Scientist: The target is a Cytophagales protein with an antitoxin Xre/MbcA/ParS-like toxin-binding domain: MATISQPPAQGSSPASARRRVTQPAGPAKTAYQPQRATSFAIIEQAQKGVPTQQVDQLAELLGISFKEMAIVLQVAERTLHRFRSEGQLDQQTSERLLLLENLTAHGLLVFDGRAEALADWLRYPLRELKGQAPLQWLNTISGFSLVDDVLTRIEYGVYS

The starting design is a 66-residue minibinder: QEQSAEEMFEQAEKYFKEFMKTKDPAAAEELAAVVEKFKDRRKDNEFDWSLYGRMLKMLRRVERAQ

This is the structural model for those sequences.
Amino acid sequence: MATISQPPAQGSSPASARRRVTQPAGPAKTAYQPQRATSFAIIEQAQKGVPTQQVDQLAELLGISFKEMAIVLQVAERTLHRFRSEGQLDQQTSERLLLLENLTAHGLLVFDGRAEALADWLRYPLRELKGQAPLQWLNTISGFSLVDDVLTRIEYGVYS
Amino acid sequence: QEQSAEEMFEQAEKYFKEFMKTKDPAAAEELAAVVEKFKDRRKDNEFDWSLYGRMLKMLRRVERAQ
Repeated sequence: MATISQPPAQGSSPASARRRVTQPAGPAKTAYQPQRATSFAIIEQAQKGVPTQQVDQLAELLGISFKEMAIVLQVAERTLHRFRSEGQLDQQTSERLLLLENLTAHGLLVFDGRAEALADWLRYPLRELKGQAPLQWLNTISGFSLVDDVLTRIEYGVYS
Repeated sequence: QEQSAEEMFEQAEKYFKEFMKTKDPAAAEELAAVVEKFKDRRKDNEFDWSLYGRMLKMLRRVERAQ
């Protein structure tokens, strides 16, 4: 009778929670740490194509959804799903991901490596962004520079 | 919210300097408390992200020195 002590509680349905089960992380164990890069490096990496796995790593770090990431990358969600099965992004999508990664590295520097603070900032409406959150401006290429300029002002300018 | 953001930052700086001078754990705890109280102002319409970032850097230096 000992083996029966707790099975029934889960026999009903804890398993139905599998829709959100965090599966084993698999072999990608290296801690993802976005790095700032020169424009030359971004161009070169985009031309090679970026592994689609980096999309998921960056989305997790920033607390943004698959849908939000598709908007930032300016691709349909079905296209982003296809890139996952192929394992590699095309050149244009790679470049947008690398711009987001570069922006993320800057934001982590500003917030002392605290990804939660950067994630909160990305969703915080700012007057200097016309009352919109930084994330809302990242659907355009110029938006990356715009948001990065705000990070620079946070880093160096407002207090002094 | 009785204090301005600048006053809270000055308070954080005071506890930071006190900890760096004395290594008193109480100063480190007070700094952390000010930073958490400041963080709660993110609910307001105008949160000073620059002062917050600077507070986080002070907090990290204290944490590393403990």

Where do they meet?

Colleague: On the target's helices and loops between Leu109 and Tyr159, so any residue numbered above 100 is the target's. The binder's third helix sets Trp49 against Phe111, Asp120, Trp121, Tyr124 and Ile154, while the preceding loop makes backbone hydrogen bonds to Tyr124. Salt bridges reach Asp112, Arg114, Asp120 and Arg127. All structures and outcomes here are computed, not measured, with each effect judged by comparing predicted interfaces.

Scientist: Call the best design so far the template, and build each mutant on it. What does R42M do?

Colleague: It is predicted to strengthen binding, and it enters the template. Arg42, in the binder's second helix, lies against Asp120 and forms a salt bridge with it. Methionine keeps the contact without the charge, which suggests that packing matters more here than the ion pair.

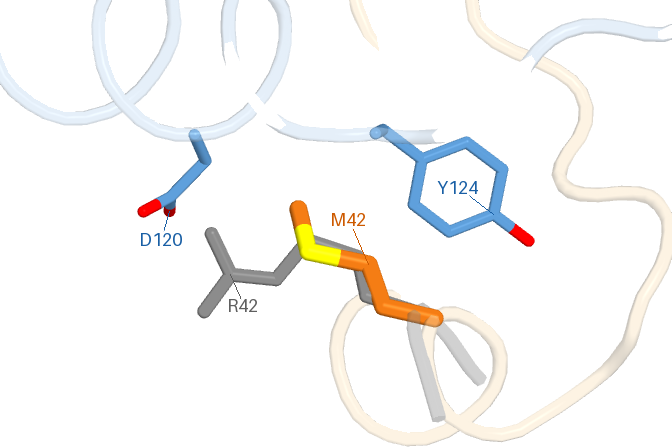
R42M beside target Asp120 and Tyr124, with the old side chain gray, the new one orange and target residues blue. The close-ups each come from a single predicted structure, whose polar contacts are dashed; some don't hold up in repeat predictions, and the text doesn't count them.

Scientist: And R60Q, in the third helix?

Colleague: Predicted affinity is lower, so Arg60 stays. Glutamine still touches Asp112, but a hydrogen bond to its backbone replaces the salt bridge. Binder Lys57 also trades its hydrogen bond to Leu109 for one to Asp112. The rearranged network seems to suit this template less well.

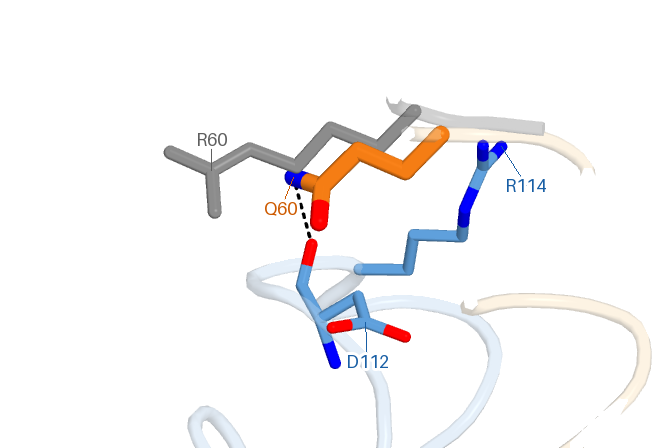
R60Q with target Asp112 and Arg114.

Scientist: What about Y52D, L59K and R60H together?

Colleague: That mutant is far inferior by the score. In the template, Tyr52 grazes Ala117, Leu59 grazes Arg114, and Arg60 pairs with Asp112. The mutant cannot be placed reliably on the target, so its contacts are unknown, and no single substitution can be blamed.

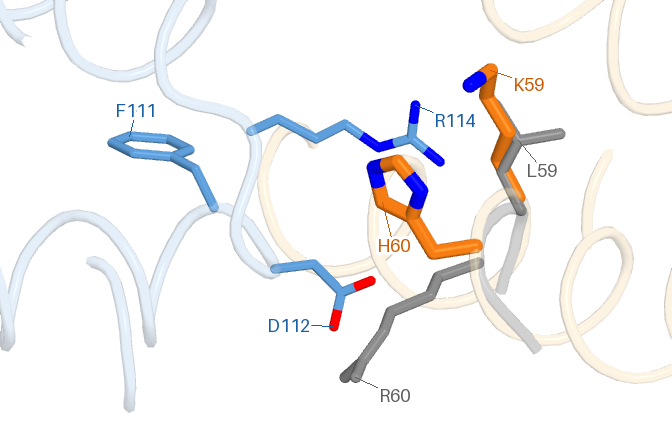
R60H and L59K, overlaid on the template's pose, near target Phe111, Asp112 and Arg114.

Scientist: How do L56R, K57I and E63W fare?

Colleague: They are predicted to weaken binding greatly. These third-helix substitutions replace the leucine lying against Phe111 and Arg114, the lysine bonded to Leu109's backbone, and the glutamate paired with Arg114. Adding a positive charge near Arg114 while removing a negative one may hurt, but there is no dependable pose to confirm it.

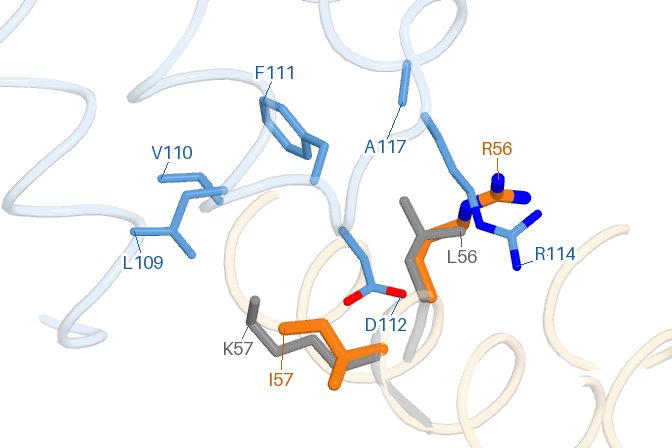
L56R and K57I, overlaid on the template's pose, near target Leu109, Phe111, Asp112 and Arg114.

Scientist: Take F47Y, K57M and R60H.

Colleague: Predicted affinity is much lower. The template's loop residue Phe47 rests on Tyr124, while Lys57 and Arg60 both contact Asp112. Losing two positive charges beside that aspartate could be costly, though the mutant's placement is too uncertain to say.

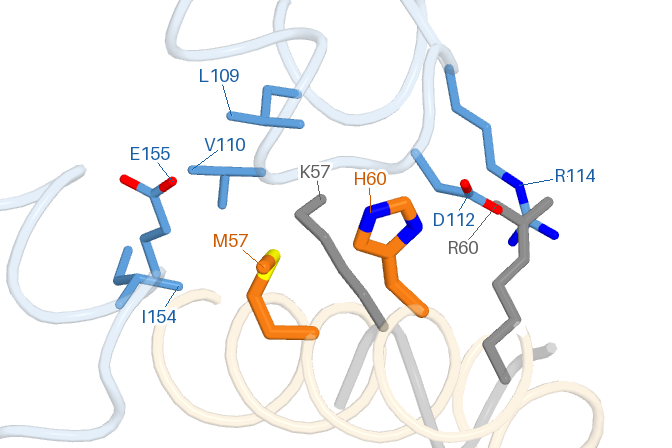
K57M and R60H with target Leu109, Val110, Asp112 and Arg114.

Scientist: What does L56V do alone?

Colleague: It is predicted to weaken binding sharply. Leucine reaches both Phe111 and Arg114, whereas the shorter valine reaches only Arg114. Met42 gains contact with Tyr124, but Ser50's packing on Ile154, Lys57's bond to Leu109 and Arg60's salt bridge all go. Leucine's fit against Phe111 probably helps seat the whole helix.

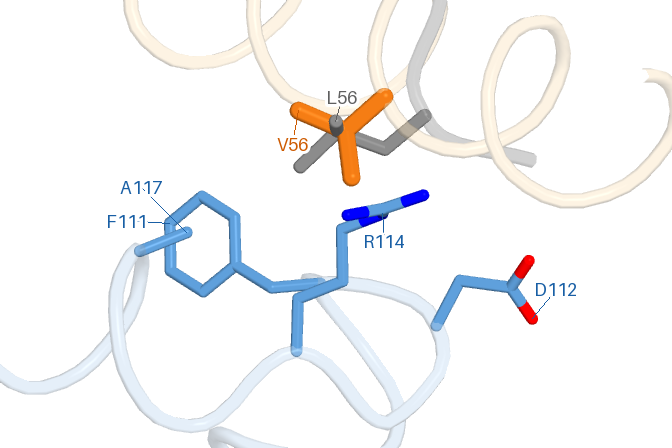
L56V among target Phe111, Asp112, Arg114 and Ala117.

Scientist: And L56F?

Colleague: It is far inferior by the score. Leucine's contacts with Phe111 and Arg114 give way to a complex with no trustworthy arrangement. Since smaller and larger hydrophobic residues both do poorly, the site appears to select for shape.

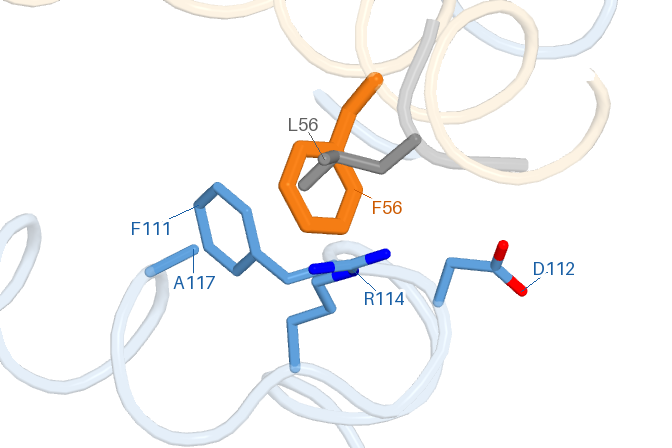
L56F among target Phe111, Asp112, Arg114 and Ala117.

Scientist: What happens with S50V and G53A, early in the third helix?

Colleague: Predicted affinity is higher, and both join the template. Ser50 touches Ile154 and hydrogen bonds to its backbone; valine instead lies against Gly157 and Tyr159. Gly53 only skims Val110 and Phe111, while alanine's methyl group settles on Phe111. Lys57 switches its hydrogen bond from Leu109 to Asp112, and Arg60 loses its salt bridge. Added nonpolar contact and alanine's preference for helices may outweigh that loss, though the credit belongs to the pair.

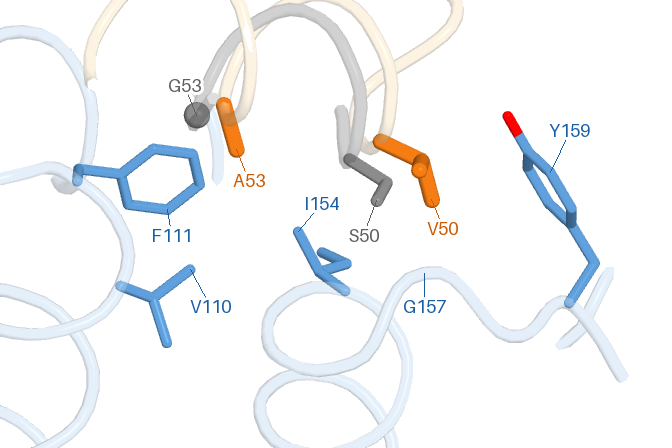
S50V and G53A with target Val110, Phe111, Ile154, Gly157 and Tyr159.

Scientist: How about V50T with E63M?

Colleague: The pair is inferior by the score. Threonine, similar in shape to valine but more polar, keeps Gly157 and loses Tyr159. Methionine gives up Glu63's salt bridge to Arg114 and finds no lasting partner. Either loss could matter, and the return of Arg60's salt bridge evidently does not compensate.

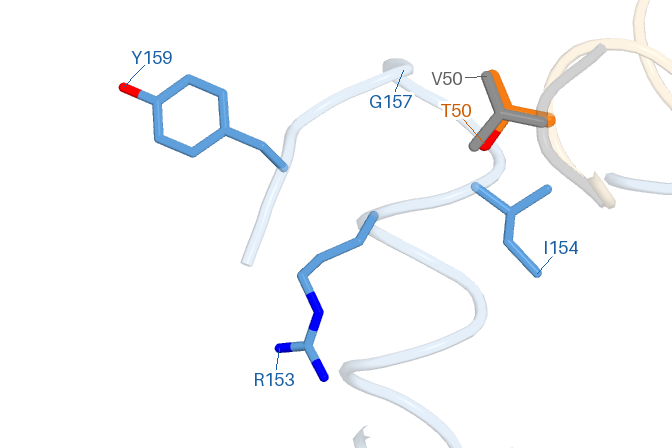
V50T beside target Arg153, Ile154, Gly157 and Tyr159.

Scientist: And E46G, D48F and Y52W?

Colleague: Together they are predicted to weaken binding substantially. In the binder's loop, Glu46 has a backbone hydrogen bond to Tyr124 and a salt bridge to Arg127, and Asp48 hydrogen bonds to Tyr159. Their replacements make faint contact at most, and Trp52 merely brushes Ala117, as tyrosine does. The binder shifts, and Asp44 and Phe47 lose their backbone bonds to Tyr124, so the loop's hold has plausibly loosened.

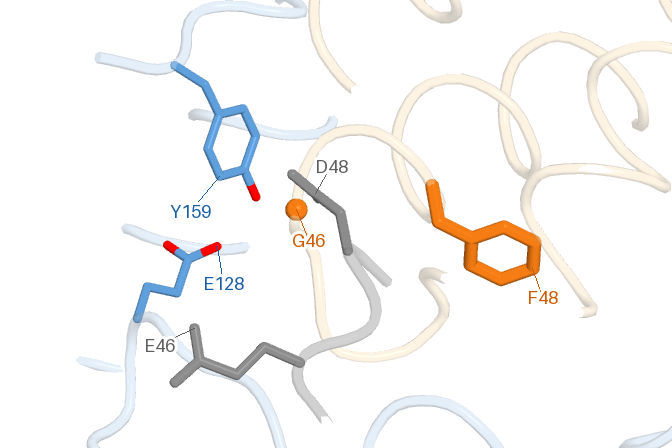
E46G and D48F near target Glu128 and Tyr159, with the old binder overlaid on the new pose.

Scientist: What of A27P, N45G and R60G?

Colleague: This mutant is superior by the score and becomes the template. Position 27, in the second helix, has no stable target contact either way, and loop position 45 stays at the fringe of Tyr124. Arg60 contacts Asp112 but also sits near the positive Arg114. Glycine hardly touches either, and binder Arg64 now forms a salt bridge with Asp112, while Lys57 bonds to Leu109 again. Relieving repulsion while giving Asp112 another partner is a reasonable explanation, but none of the three substitutions is isolated.

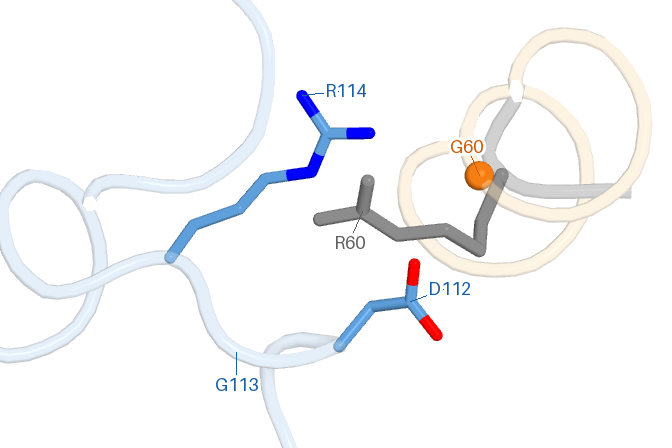
R60G beside target Asp112, Gly113 and Arg114.

Scientist: What do F47D and A53K give?

Colleague: Lower predicted affinity. Aspartate abandons Phe47's packing and backbone bond with Tyr124 and touches Tyr159 instead. Lysine extends beyond alanine's Phe111 contact to Val110, Ile154 and Glu155, bonding to the backbones of the latter two. Meanwhile Met42 and Trp49 both lose Asp120. The new contacts apparently do not repay those displaced.

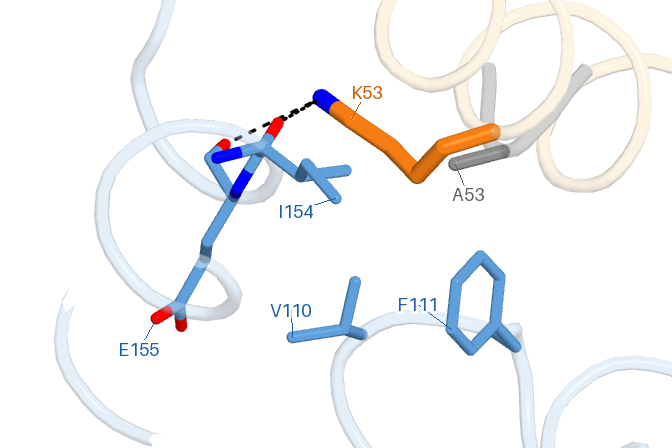
A53K with target Val110, Phe111, Ile154 and Glu155.

Scientist: And K57A by itself?

Colleague: Predicted affinity is essentially unchanged, and the template keeps lysine. Alanine loses the bond to Leu109's backbone and only grazes Asp112 and Val158. Val50 loses Tyr159, while binder Arg54 picks up Gly157 and Val158. Lysine's contacts thus seem dispensable, or at least replaceable.

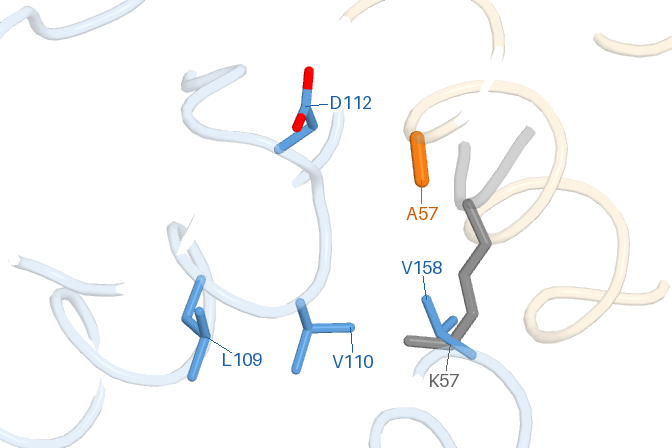
K57A near target Leu109, Val110, Asp112 and Val158.

Scientist: Consider G45Y, Y52F and A53L.

Colleague: By the score, that mutant is greatly inferior. Gly45 and Tyr52 have only glancing contacts in the template, with Tyr124 and Ala117 respectively, and Ala53 sits on Phe111. Leucine might crowd that spot, but without a reliable pose or separate substitutions this remains a guess.

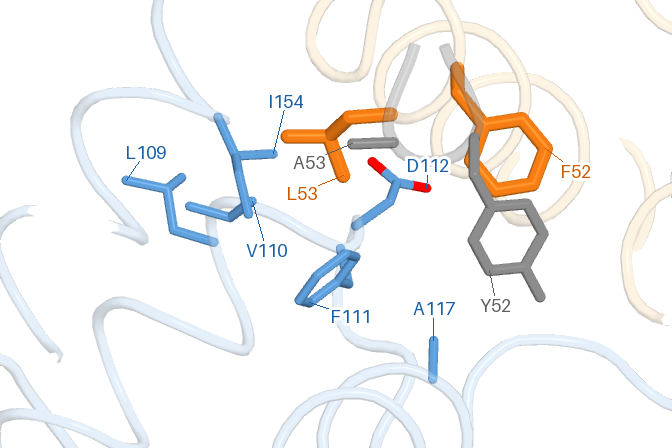
A53L and Y52F, overlaid on the template's pose, near target Val110, Phe111, Ala117 and Ile154.

Scientist: What does E63Q do?

Colleague: It is about level by the score, so Glu63 remains. The salt bridge to Arg114 becomes a hydrogen bond, suggesting that a neutral polar partner serves this arginine about equally well.

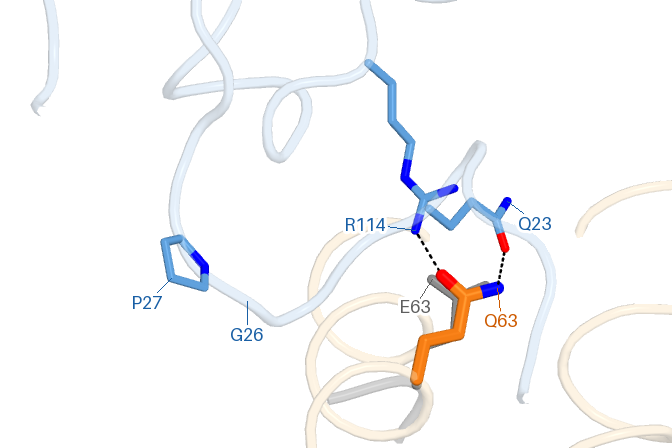
E63Q with target Arg114, Gln23, Gly26 and Pro27.

Scientist: And E46A, A53V and L56E?

Colleague: Predicted affinity is far lower. Ala46 loses the backbone bond to Tyr124, Val53 touches Ile154 as well as Phe111, and the binder moves. Glu56 gains Ala117 and a salt bridge to Arg114 but leaves Phe111. That echoes L56V and fits a need for leucine there, although the other substitutions may contribute.

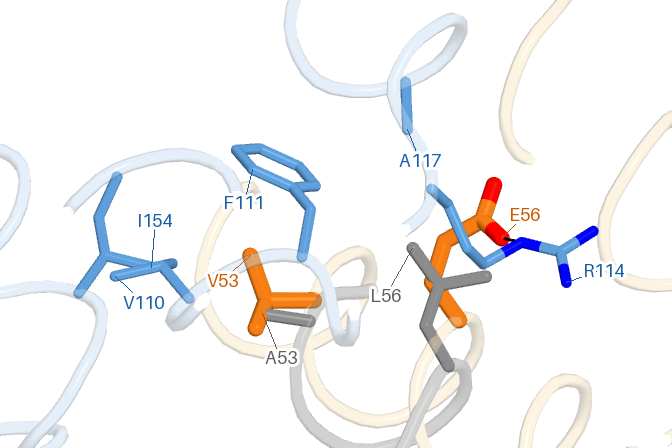
L56E and A53V with target Val110, Phe111, Arg114, Ala117 and Ile154.

Scientist: How does Y52V fare?

Colleague: It is predicted to weaken binding a great deal. Tyrosine only brushes Ala117 and valine has no persistent contact, so direct contacts explain little. However, Met42 loses Asp120, and both Met42 and Glu46 lose backbone bonds to Tyr124. Tyr52 may brace the binder so that those residues line up.

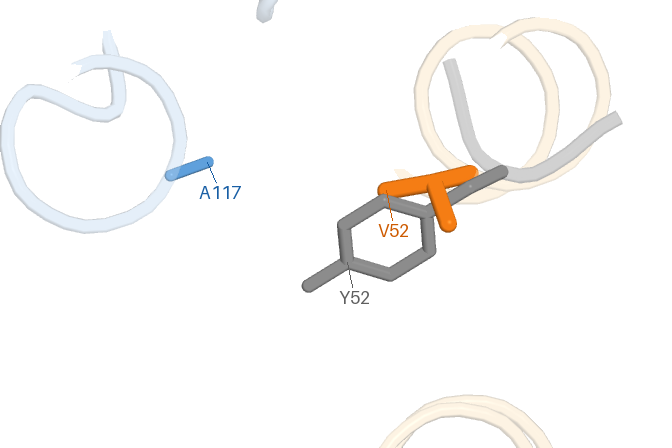
Y52V near target Ala117.

Scientist: What about F47W with A53V?

Colleague: That mutant is inferior by the score. Tryptophan scarcely meets Tyr124, losing phenylalanine's packing and backbone bond. Valine adds Val110 and Ile154 to the Phe111 contact, yet Leu56 loses Phe111, and Met42 and Trp49 lose Asp120. Extra bulk at either position may push neighbors off their partners.

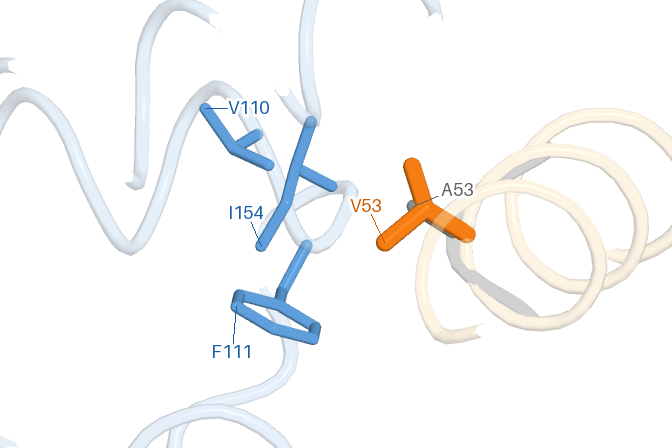
A53V with target Val110, Phe111 and Ile154.

Scientist: Which design is best overall?

Colleague: The template carrying A27P, R42M, N45G, S50V, G53A and R60G: QEQSAEEMFEQAEKYFKEFMKTKDPAPAEELAAVVEKFKDRMKDGEFDWVLYARMLKMLGRVERAQ

It is far superior to the start by the score, and its interface is predicted with confidence.

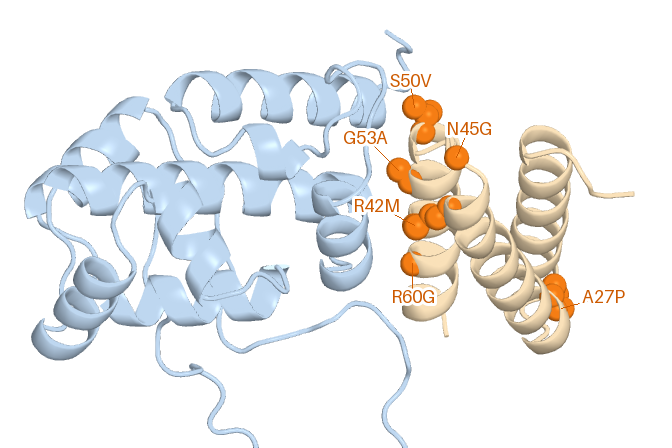
The final complex, with the target pale blue, the binder pale orange and side chains that differ from the start as orange spheres.

Scientist: So what does this target want from a binder?

Colleague: The predictions favor a closely fitted hydrophobic face on the third helix. Trp49 lies at its center, though no mutant tests it. Leucine is preferred at 56, against Phe111 and Arg114, along with the pairing of a small alanine at 53, on Phe111, and valine at 50, on Ile154, Gly157 and Tyr159.

Beside that face, they favor methionine at 42 against Asp120, phenylalanine at 47 against Tyr124, and backbone hydrogen bonds to Tyr124 from positions 42, 46 and 47. Tyrosine at 52 is worth keeping despite its slight contact. At the rim, Lys39 pairs with Glu116, Arg64 with Asp112 and Glu63 with Arg114, and there is some latitude: glutamine serves at 63 and alanine at 57.

The predictions argue against changing Leu56's size or shrinking Tyr52. Less directly, since the evidence comes from combined substitutions, they also disfavor charge at 56, anything larger than alanine at 53, and loop changes that release Tyr124.